User: How does this starting minibinder sit on its target, a DUF2383 domain-containing protein from Flavobacteriaceae?

Target: MKSLEKILSKLNNLLIMNYEIEKVYLEAQDLAADDNLKAFFRERSFERNEFGRQLRAEIVKLEGKPKQLNVSSSDFDRIWMNFRDLIISNNETDLMEEIYSLKKFNIEKYNELLRQINLPLSTCKLLIKQQDSIYNHMNAMKREEEFVL

Starting design: SVEDAEDMIRLKFGLIVREIVYLHDEMTPEEVKKAVREKKEFAKKILEYKKEEIPELTEEIAKEIFEKYFKKFLKLLKKKLPKKYRKAIEEGAN

Predicted complex (target, then binder):
């Protein structure tokens, strides 16, 4: 009972983080002048929207209550201001580094949940699939190979 | 079920391989050793938990599942990481 509540709390935190990342990508899409950069952010925002829907469904499946997605946090504001400054200054190199760092931080939040001993199998499969998608995009940015067991 | 426990172990070792291989550039050999050791113990704890839930998951079957995927994990890790990590991987596996 208490361990399921902990899992649900962490799932909700991950849901909120994905929503905040989606918002960052949507705002970045609107701000970017370059069409290729706009398309990049649009695709990333679609991916994060899908992650959110899947996480919300998993929380409901586990009989939890998904948190409100219209809540703003200081983490979103700080992350967005960093991105905004880099887009305005046309500093593509530092922008890509910031995106990479955000993905690493996000992956660690997935790992925190995946380290739970009593994680339901369906939850584990979902989180690994989403994390794989994040890793694959990081690899494309670094030109690293995909890994399969 | 026993199949669900096996899937969980396979997925957890797969995750460990990805985590270490993707991030090893930022890890010392000692950090790799520690990661291998911690993940080995984590997988054992998962199987102990599953044995309590699943009567059909005997100690014998759990040992077979663990050994099967730990062996695959070490083989893949040694294949994918630069040779400078080889000793750390082996020491962590002990």
């Amino acid at each position: 009972m208490k361990s399921l509540e902990k899992i649900l709390s962490k799932l909700n935190n991950l849901l909120i983080m994905n929503y905040e990342i989606e918002k960052v990508y949507l705002e970045a899409q609107d701000l970017a002048a370059d069409d290729n950069l706009k398309a990049f952010f649009r695709e990333r925002s679609f991916e994060r929207n899908e992650f959110g829907r899947q996480l919300r469904a998993e929380i409901v499946k586990l009989e939890g209550k998904p948190k409100q997605l219209n809540v703003s946090s200081s983490d979103f504001d700080r992350i967005w201001m960093n991105f905004r400054d880099l887009i305005i200054s046309n500093n593509e190199t530092d922008l890509m580094e910031e995106i990479y760092s955000l993905k690493k931080f996000n992956i660690e939040k997935y790992n925190e949940l995946l380290r739970q001993i009593n994680l339901p199998l369906s939850t584990c499969k979902l989180l690994i699939k989403q994390q794989d998608s994040i890793y694959n995009h990081m690899n494309a940015m670094k030109r690293e190979e995909e890994f399969v067991l | 079920s026993v199949e669900d426990a096996e899937d969980m172990i396979r997925l957890k070792f797969g995750l460990i391989v990805r985590e270490i291989v993707y991030l090893h550039d930022e890890m010392t050999p000692e950090e790799v050793k520690k990661a291998v050791r911690e993940k080995k113990e984590f997988a054992k704890k998962i199987l102990e938990y599953k044995k309590e839930e699943i009567p059909e998951l005997t100690e014998e079957i759990a040992k077979e599942i663990f050994e099967k995927y730990f062996k695959k994990f070490l083989k893949l890790l040694k294949k994918k990481l630069p040779k400078k990590y080889r000793k750390a991987i082996e020491e962590g596996a002990n």

Model: The structures are computed, and every effect on binding is a judgement drawn from a modelled interface, not a measurement. Residues numbered 100 or above here are the target's; the rest are the binder's.

The binder's first helix lies along the target's helices. Met8 and Leu11 cover a patch formed by Leu121, Cys124 and Ile128, while Arg18 makes a salt bridge with Asp132. From the second helix, Phe42, Ile46 and Tyr49 meet Arg115 and the loop carrying Ile117 and Asn118.

User: What does Glu19Val do?

Model: Glu19, on the first helix, hydrogen-bonds to Asn111. The mutation is predicted to be deleterious. No reliable binding pose emerges, possibly because valine cannot supply that bond.

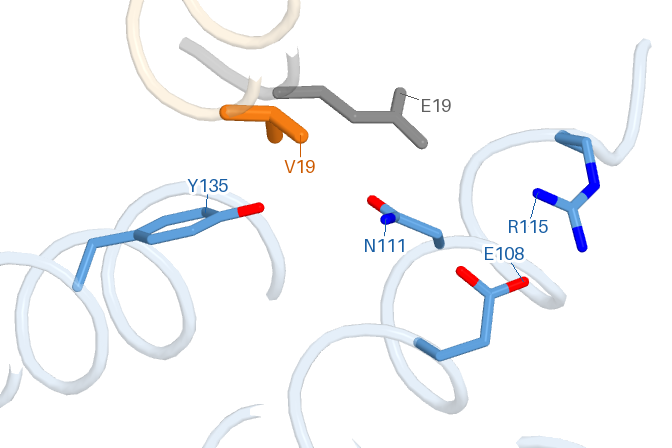
Glu19Val beside target Glu108, Asn111, Arg115 and Tyr135, with the old side chain gray, the new one orange and target residues blue. Dashes in these pictures mark polar contacts in a single prediction; some don't hold up in repeat predictions, and the text doesn't count them.

User: And Lys80Gln?

Model: Lys80, on the third helix, only grazes Phe147. The prediction is neutral. Glutamine makes no lasting target contact, suggesting that the original touch matters little.

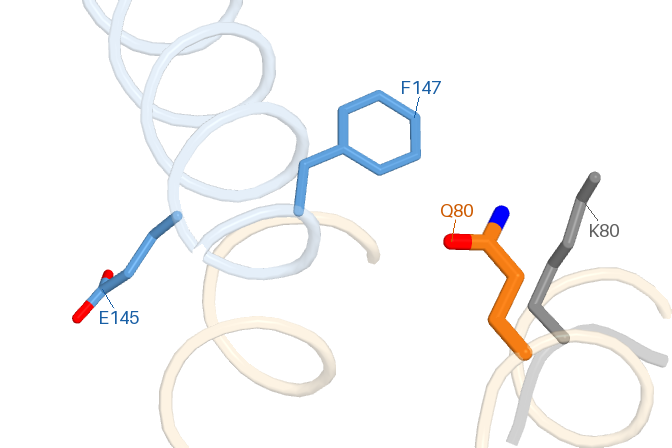
Lys80Gln with target Glu145 and Phe147.

User: What about Leu76Ile?

Model: Leu76, on the same helix, brushes Leu149. This swap is predicted to be neutral too. Isoleucine keeps the hydrophobic character but finds no consistent partner on the target.

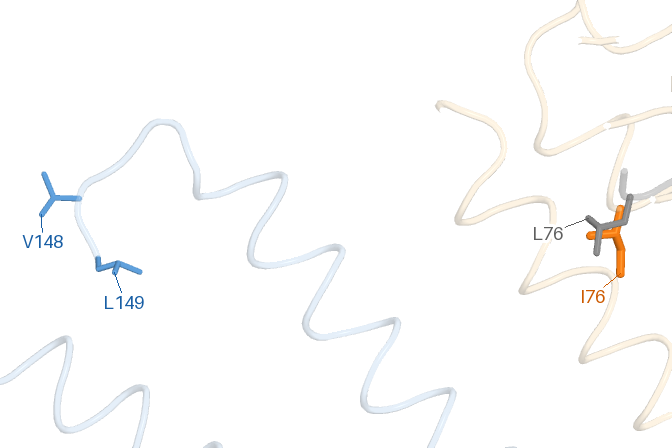
Leu76Ile with target Val148 and Leu149.

User: How does Lys80Val fare?

Model: Replacing the lysine that skims Phe147 again has no predicted effect. Valine makes no stable contact either, so this position seems peripheral.

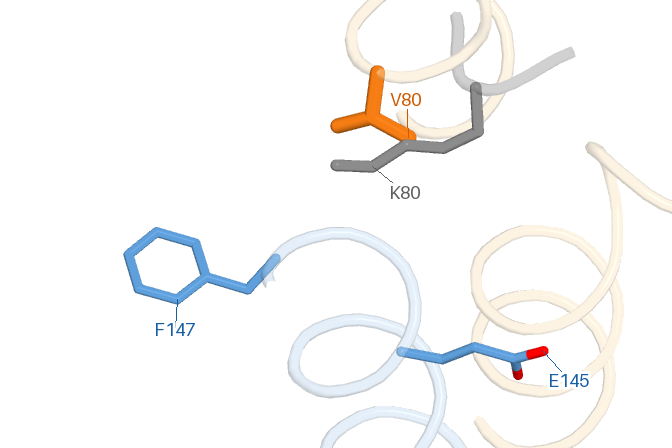
Lys80Val with target Glu145 and Phe147.

User: What happens with Met8Gln?

Model: Met8, on the first helix, rests against Leu121 and Cys124. Glutamine here is predicted to be deleterious, and the binder's placement becomes uncertain. A polar amide probably suits this hydrophobic patch poorly.

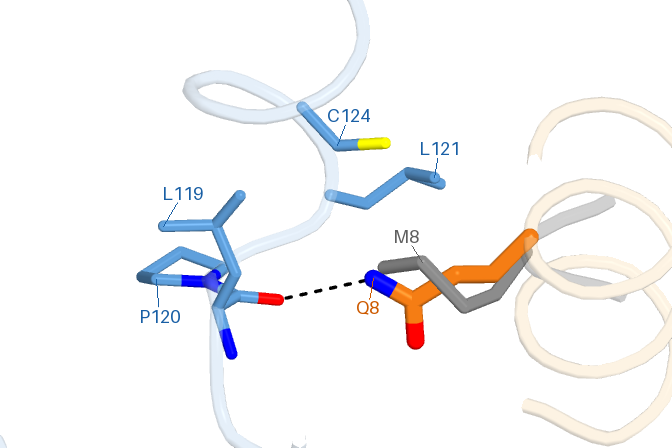
Met8Gln with target Leu119, Pro120, Leu121 and Cys124.

User: And Tyr49Val?

Model: Tyr49 lies against the loop residues Ile117 and Asn118. The mutation is predicted to be neutral, but the design has no dependable pose, so what valine touches is unclear.

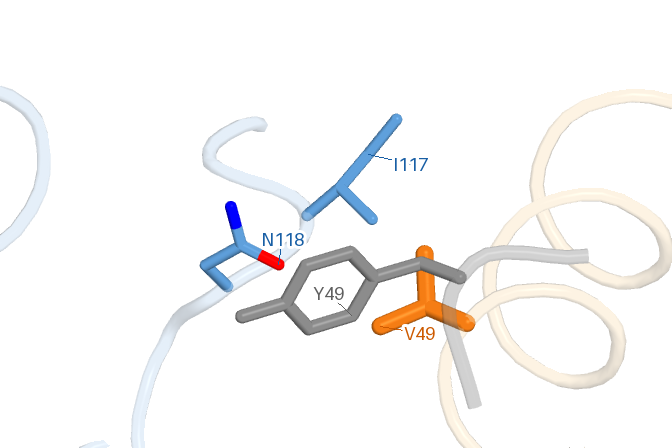
Tyr49Val with target Ile117 and Asn118.

User: What does Phe13Tyr do?

Model: Phe13, on the first helix, has no persistent target contact. Adding the hydroxyl is predicted to be deleterious and leaves the pose unresolved. The contacts do not explain why.

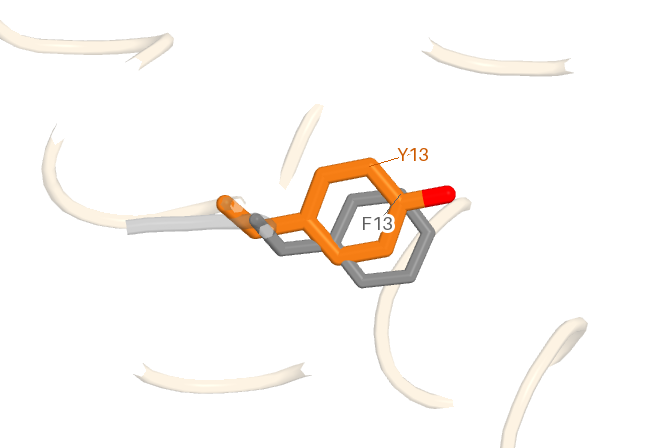
Phe13Tyr, with no target residue close enough to draw.

User: What about Leu15Gln?

Model: Leu15, midway along the first helix, leans on Leu114. The mutation is predicted to be strongly beneficial, and this design replaces the start as the parent, the base for further mutations. Glutamine still meets Leu114, reaches Ile128 and hydrogen-bonds to Asn111. Elsewhere, Lys39 no longer sits near the similarly positive Arg115. The site likely suits a side chain that packs along its length and ends in a polar group.

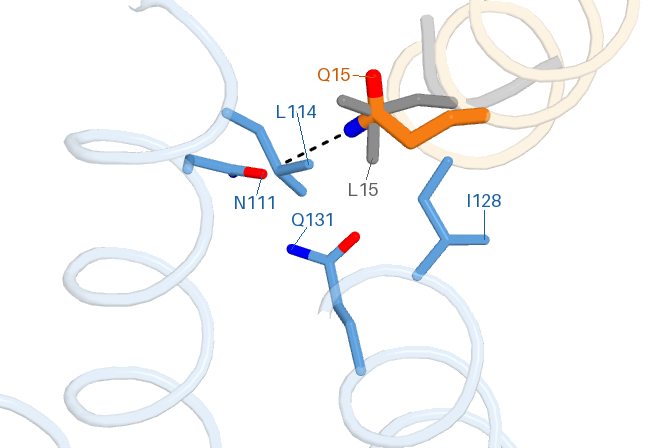
Leu15Gln with target Asn111, Leu114, Ile128 and Gln131.

User: How does Phe42Ile compare with that parent?

Model: There, Phe42 covers Arg115 and Ile117. The change is predicted to be neutral. Isoleucine retains only Arg115, and Lys39 approaches that arginine again, so neither the ring nor separating those charges appears decisive.

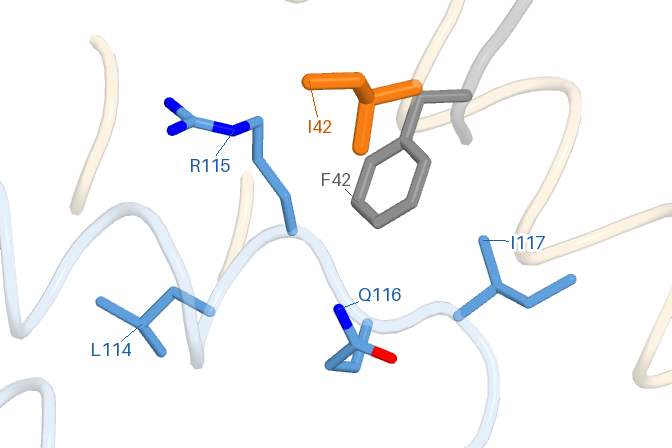
Phe42Ile with target Leu114, Arg115, Gln116 and Ile117.

User: And Gln15Thr?

Model: Gln15 bonds to Asn111 and nestles against Leu114 and Ile128. Threonine is predicted to be strongly deleterious. It loses the bond and only skims Leu114, Ile128 and Gln131, probably because it is too short. Leu11 gains contact with Ile128, but like charges also draw together: Glu19 with Glu108, and Lys39 with Arg115.

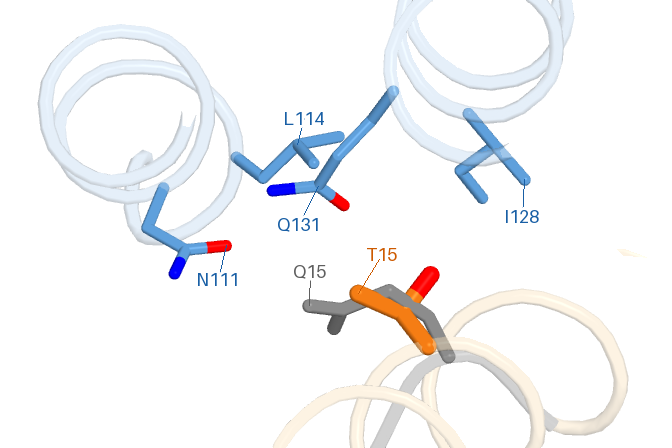
Gln15Thr with target Asn111, Leu114, Ile128 and Gln131.

User: What happens with Tyr49Ile?

Model: In this parent, Tyr49 rests on Asn118. The predicted effect is deleterious. Isoleucine meets Ile117 instead, while Arg18 gains contact with Tyr135. Losing Asn118 may be the cost, though valine's neutral, uncertain result in the starting design makes that tentative.

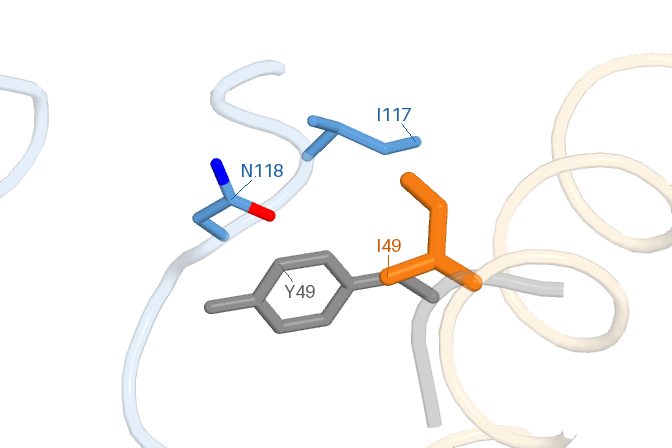
Tyr49Ile with target Ile117 and Asn118.

User: What about Asp7Leu?

Model: Asp7, early in the first helix, touches Leu121. Leucine is predicted to be neutral. It keeps that contact, and Arg18 picks up Tyr135, but extra hydrophobicity at this edge apparently adds little.

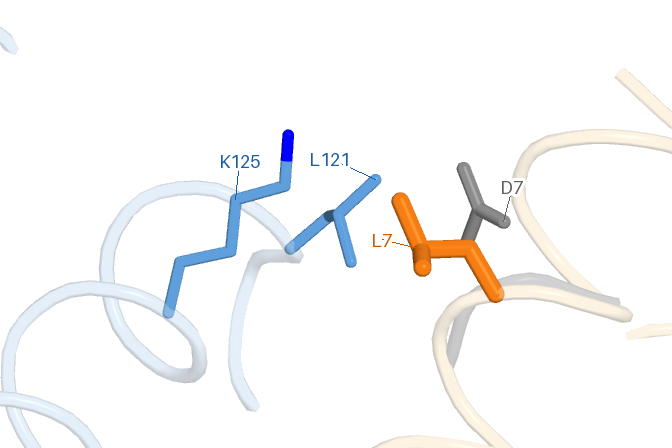
Asp7Leu with target Leu121 and Lys125.

User: How does Tyr22Arg fare?

Model: Tyr22, late in the first helix, lies against Tyr135 and Asn139. The prediction is neutral. Arginine keeps Tyr135 and trades Asn139 for a salt bridge with Asp132, perhaps an even exchange.

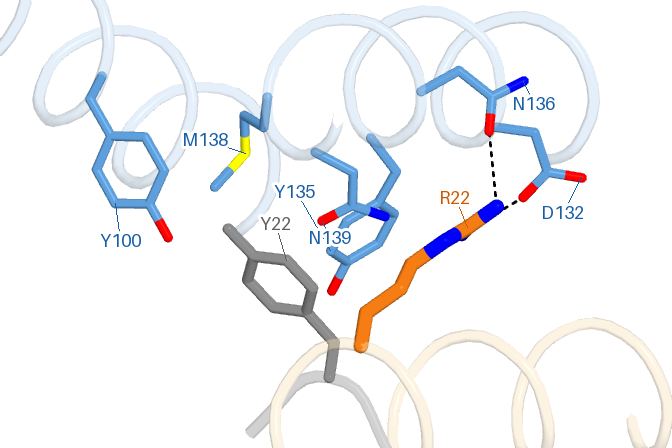
Tyr22Arg with target residues including Asp132, Tyr135 and Asn139.

User: And Tyr22Ser?

Model: The parent still has tyrosine against Tyr135 and Asn139. Serine is predicted to be strongly beneficial, and this design becomes the parent. Ser22 touches Tyr135, hydrogen-bonds to Asn139 and makes a backbone hydrogen bond with Lys142. Arg18 adds packing against Tyr135 and hydrogen bonds to Asn136 and the backbone of Asp132. A small polar residue plausibly lets the helix settle in a way that bulky tyrosine and arginine do not.

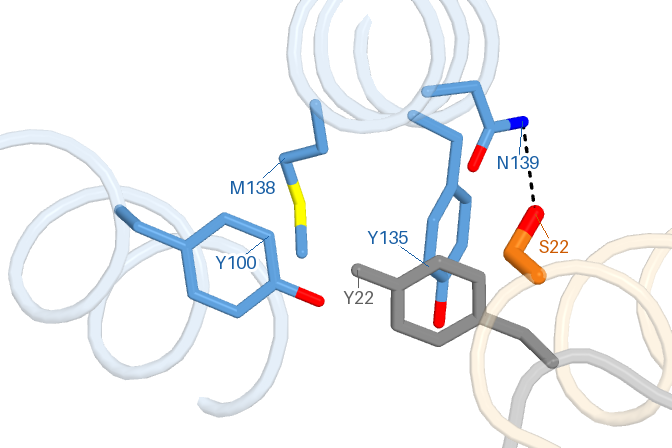
Tyr22Ser with target Tyr100, Tyr135, Met138 and Asn139.

User: What does Ile16Gly do?

Model: Ile16, on the first helix, makes no sustained contact with the target. The mutation is predicted to be beneficial and is carried into the new parent. Glycine makes no such contact either, and Gln15 loses its bond to Asn111. The contacts leave this gain unexplained, and since glycine usually destabilizes helices, it offers no general rule.

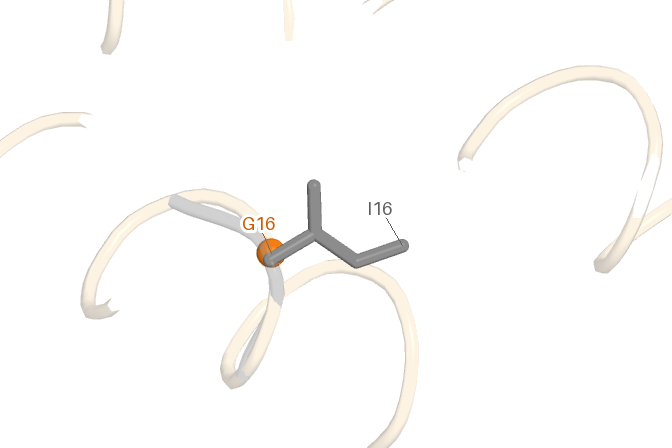
Ile16Gly, with no target residue near enough to show.

User: What about Lys12Met?

Model: Lys12, on the first helix, hydrogen-bonds to the backbone of Leu114. Methionine is predicted to be neutral. It packs against Leu114 instead, and Gln15 regains its bond to Asn111, which may offset the loss.

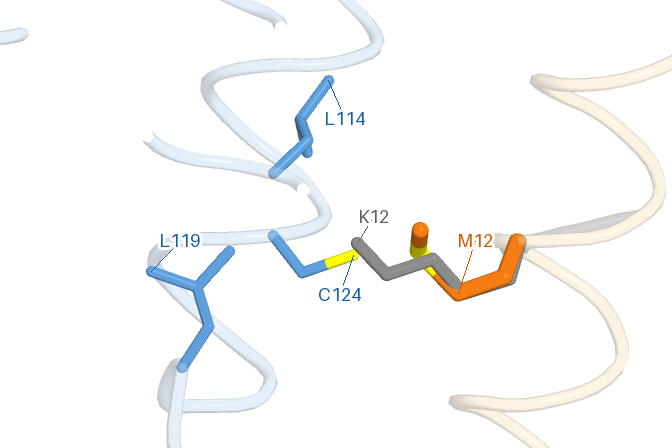
Lys12Met with target Leu114, Leu119 and Cys124.

User: How does Tyr49His fare?

Model: Tyr49 now contacts both Ile117 and Asn118. No change in binding is predicted. Histidine rests on Ile117 and hydrogen-bonds to Asn118, so another polar ring seems able to stand in.

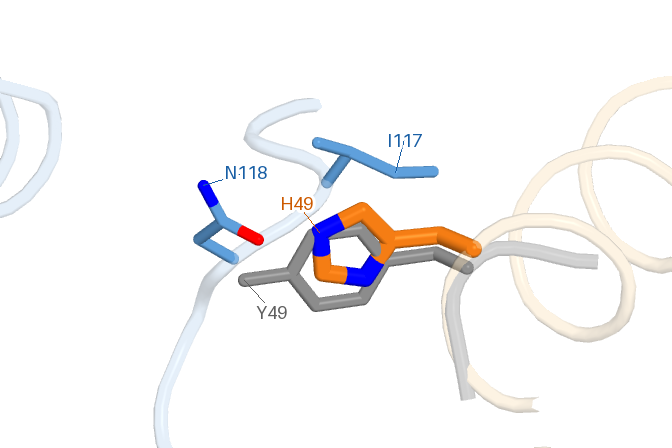
Tyr49His with target Ile117 and Asn118.

User: And Asp4Ser?

Model: Asp4, near the start of the first helix, sits against Leu121. This mutation is predicted to be neutral. Serine scarcely reaches Leu121, while the bond between Gln15 and Asn111 returns. Close packing at position 4 looks dispensable.

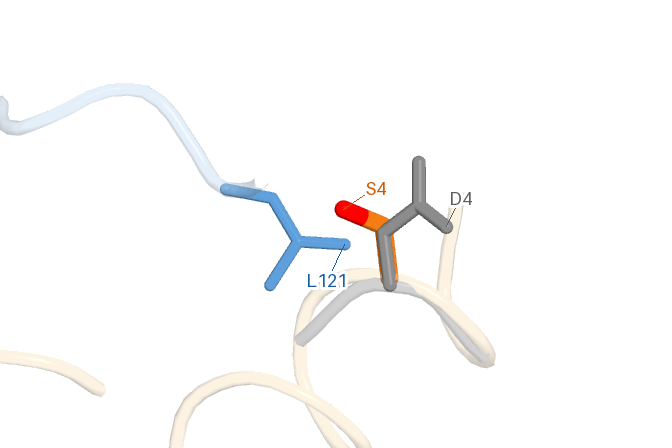
Asp4Ser with target Leu121.

User: Which design ranks best overall?

Model: The one carrying Leu15Gln, Ile16Gly and Tyr22Ser. Its predicted binding is far better than the start's, and its interface is modelled with confidence.

Final design: SVEDAEDMIRLKFGQGVREIVSLHDEMTPEEVKKAVREKKEFAKKILEYKKEEIPELTEEIAKEIFEKYFKKFLKLLKKKLPKKYRKAIEEGAN

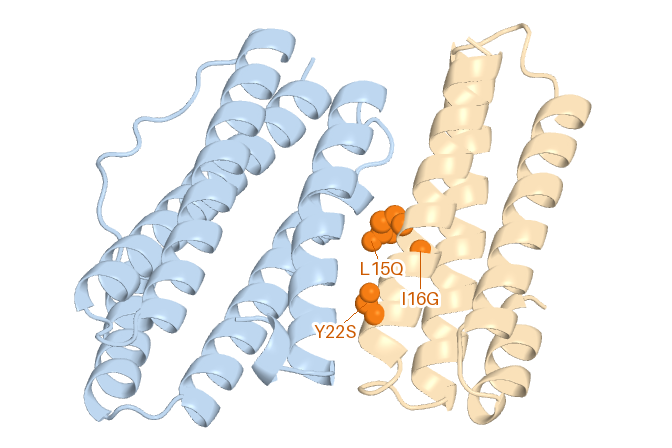
The final complex, with the target pale blue, the binder pale orange and the changes Leu15Gln, Ile16Gly and Tyr22Ser as orange spheres.

User: What does this target want from a binder?

Model: The predictions favor a first helix that offers hydrophobic packing at one end and polar bonds toward the other. Met8 and Leu11 cover the patch around Cys124. Position 15 favors glutamine, long with a polar tip, over leucine or threonine. In the final design it packs against Ile128 and bonds to Gln131, so its reach may matter more than any single partner. Position 22 favors small, polar serine, with Arg18 engaging Asp132, Tyr135 and Asn136. Position 16 favors glycine over isoleucine for unclear reasons.

Beyond that helix, the acidic Asp25 and Glu26 pair with Lys142, and Glu26 also with Lys104, though no mutation tests them. Phe42, Ile46 and Tyr49 cover the loop around Ile117, with histidine an equal option at 49.

The predictions argue against glutamine at 8, tyrosine at 13, threonine at 15, valine at 19 and isoleucine at 49, while the substitutions tried at 4, 7, 12, 42, 76 and 80 make little difference. Above all, they favor polar side chains of fitting length: long at 15 and short at 22.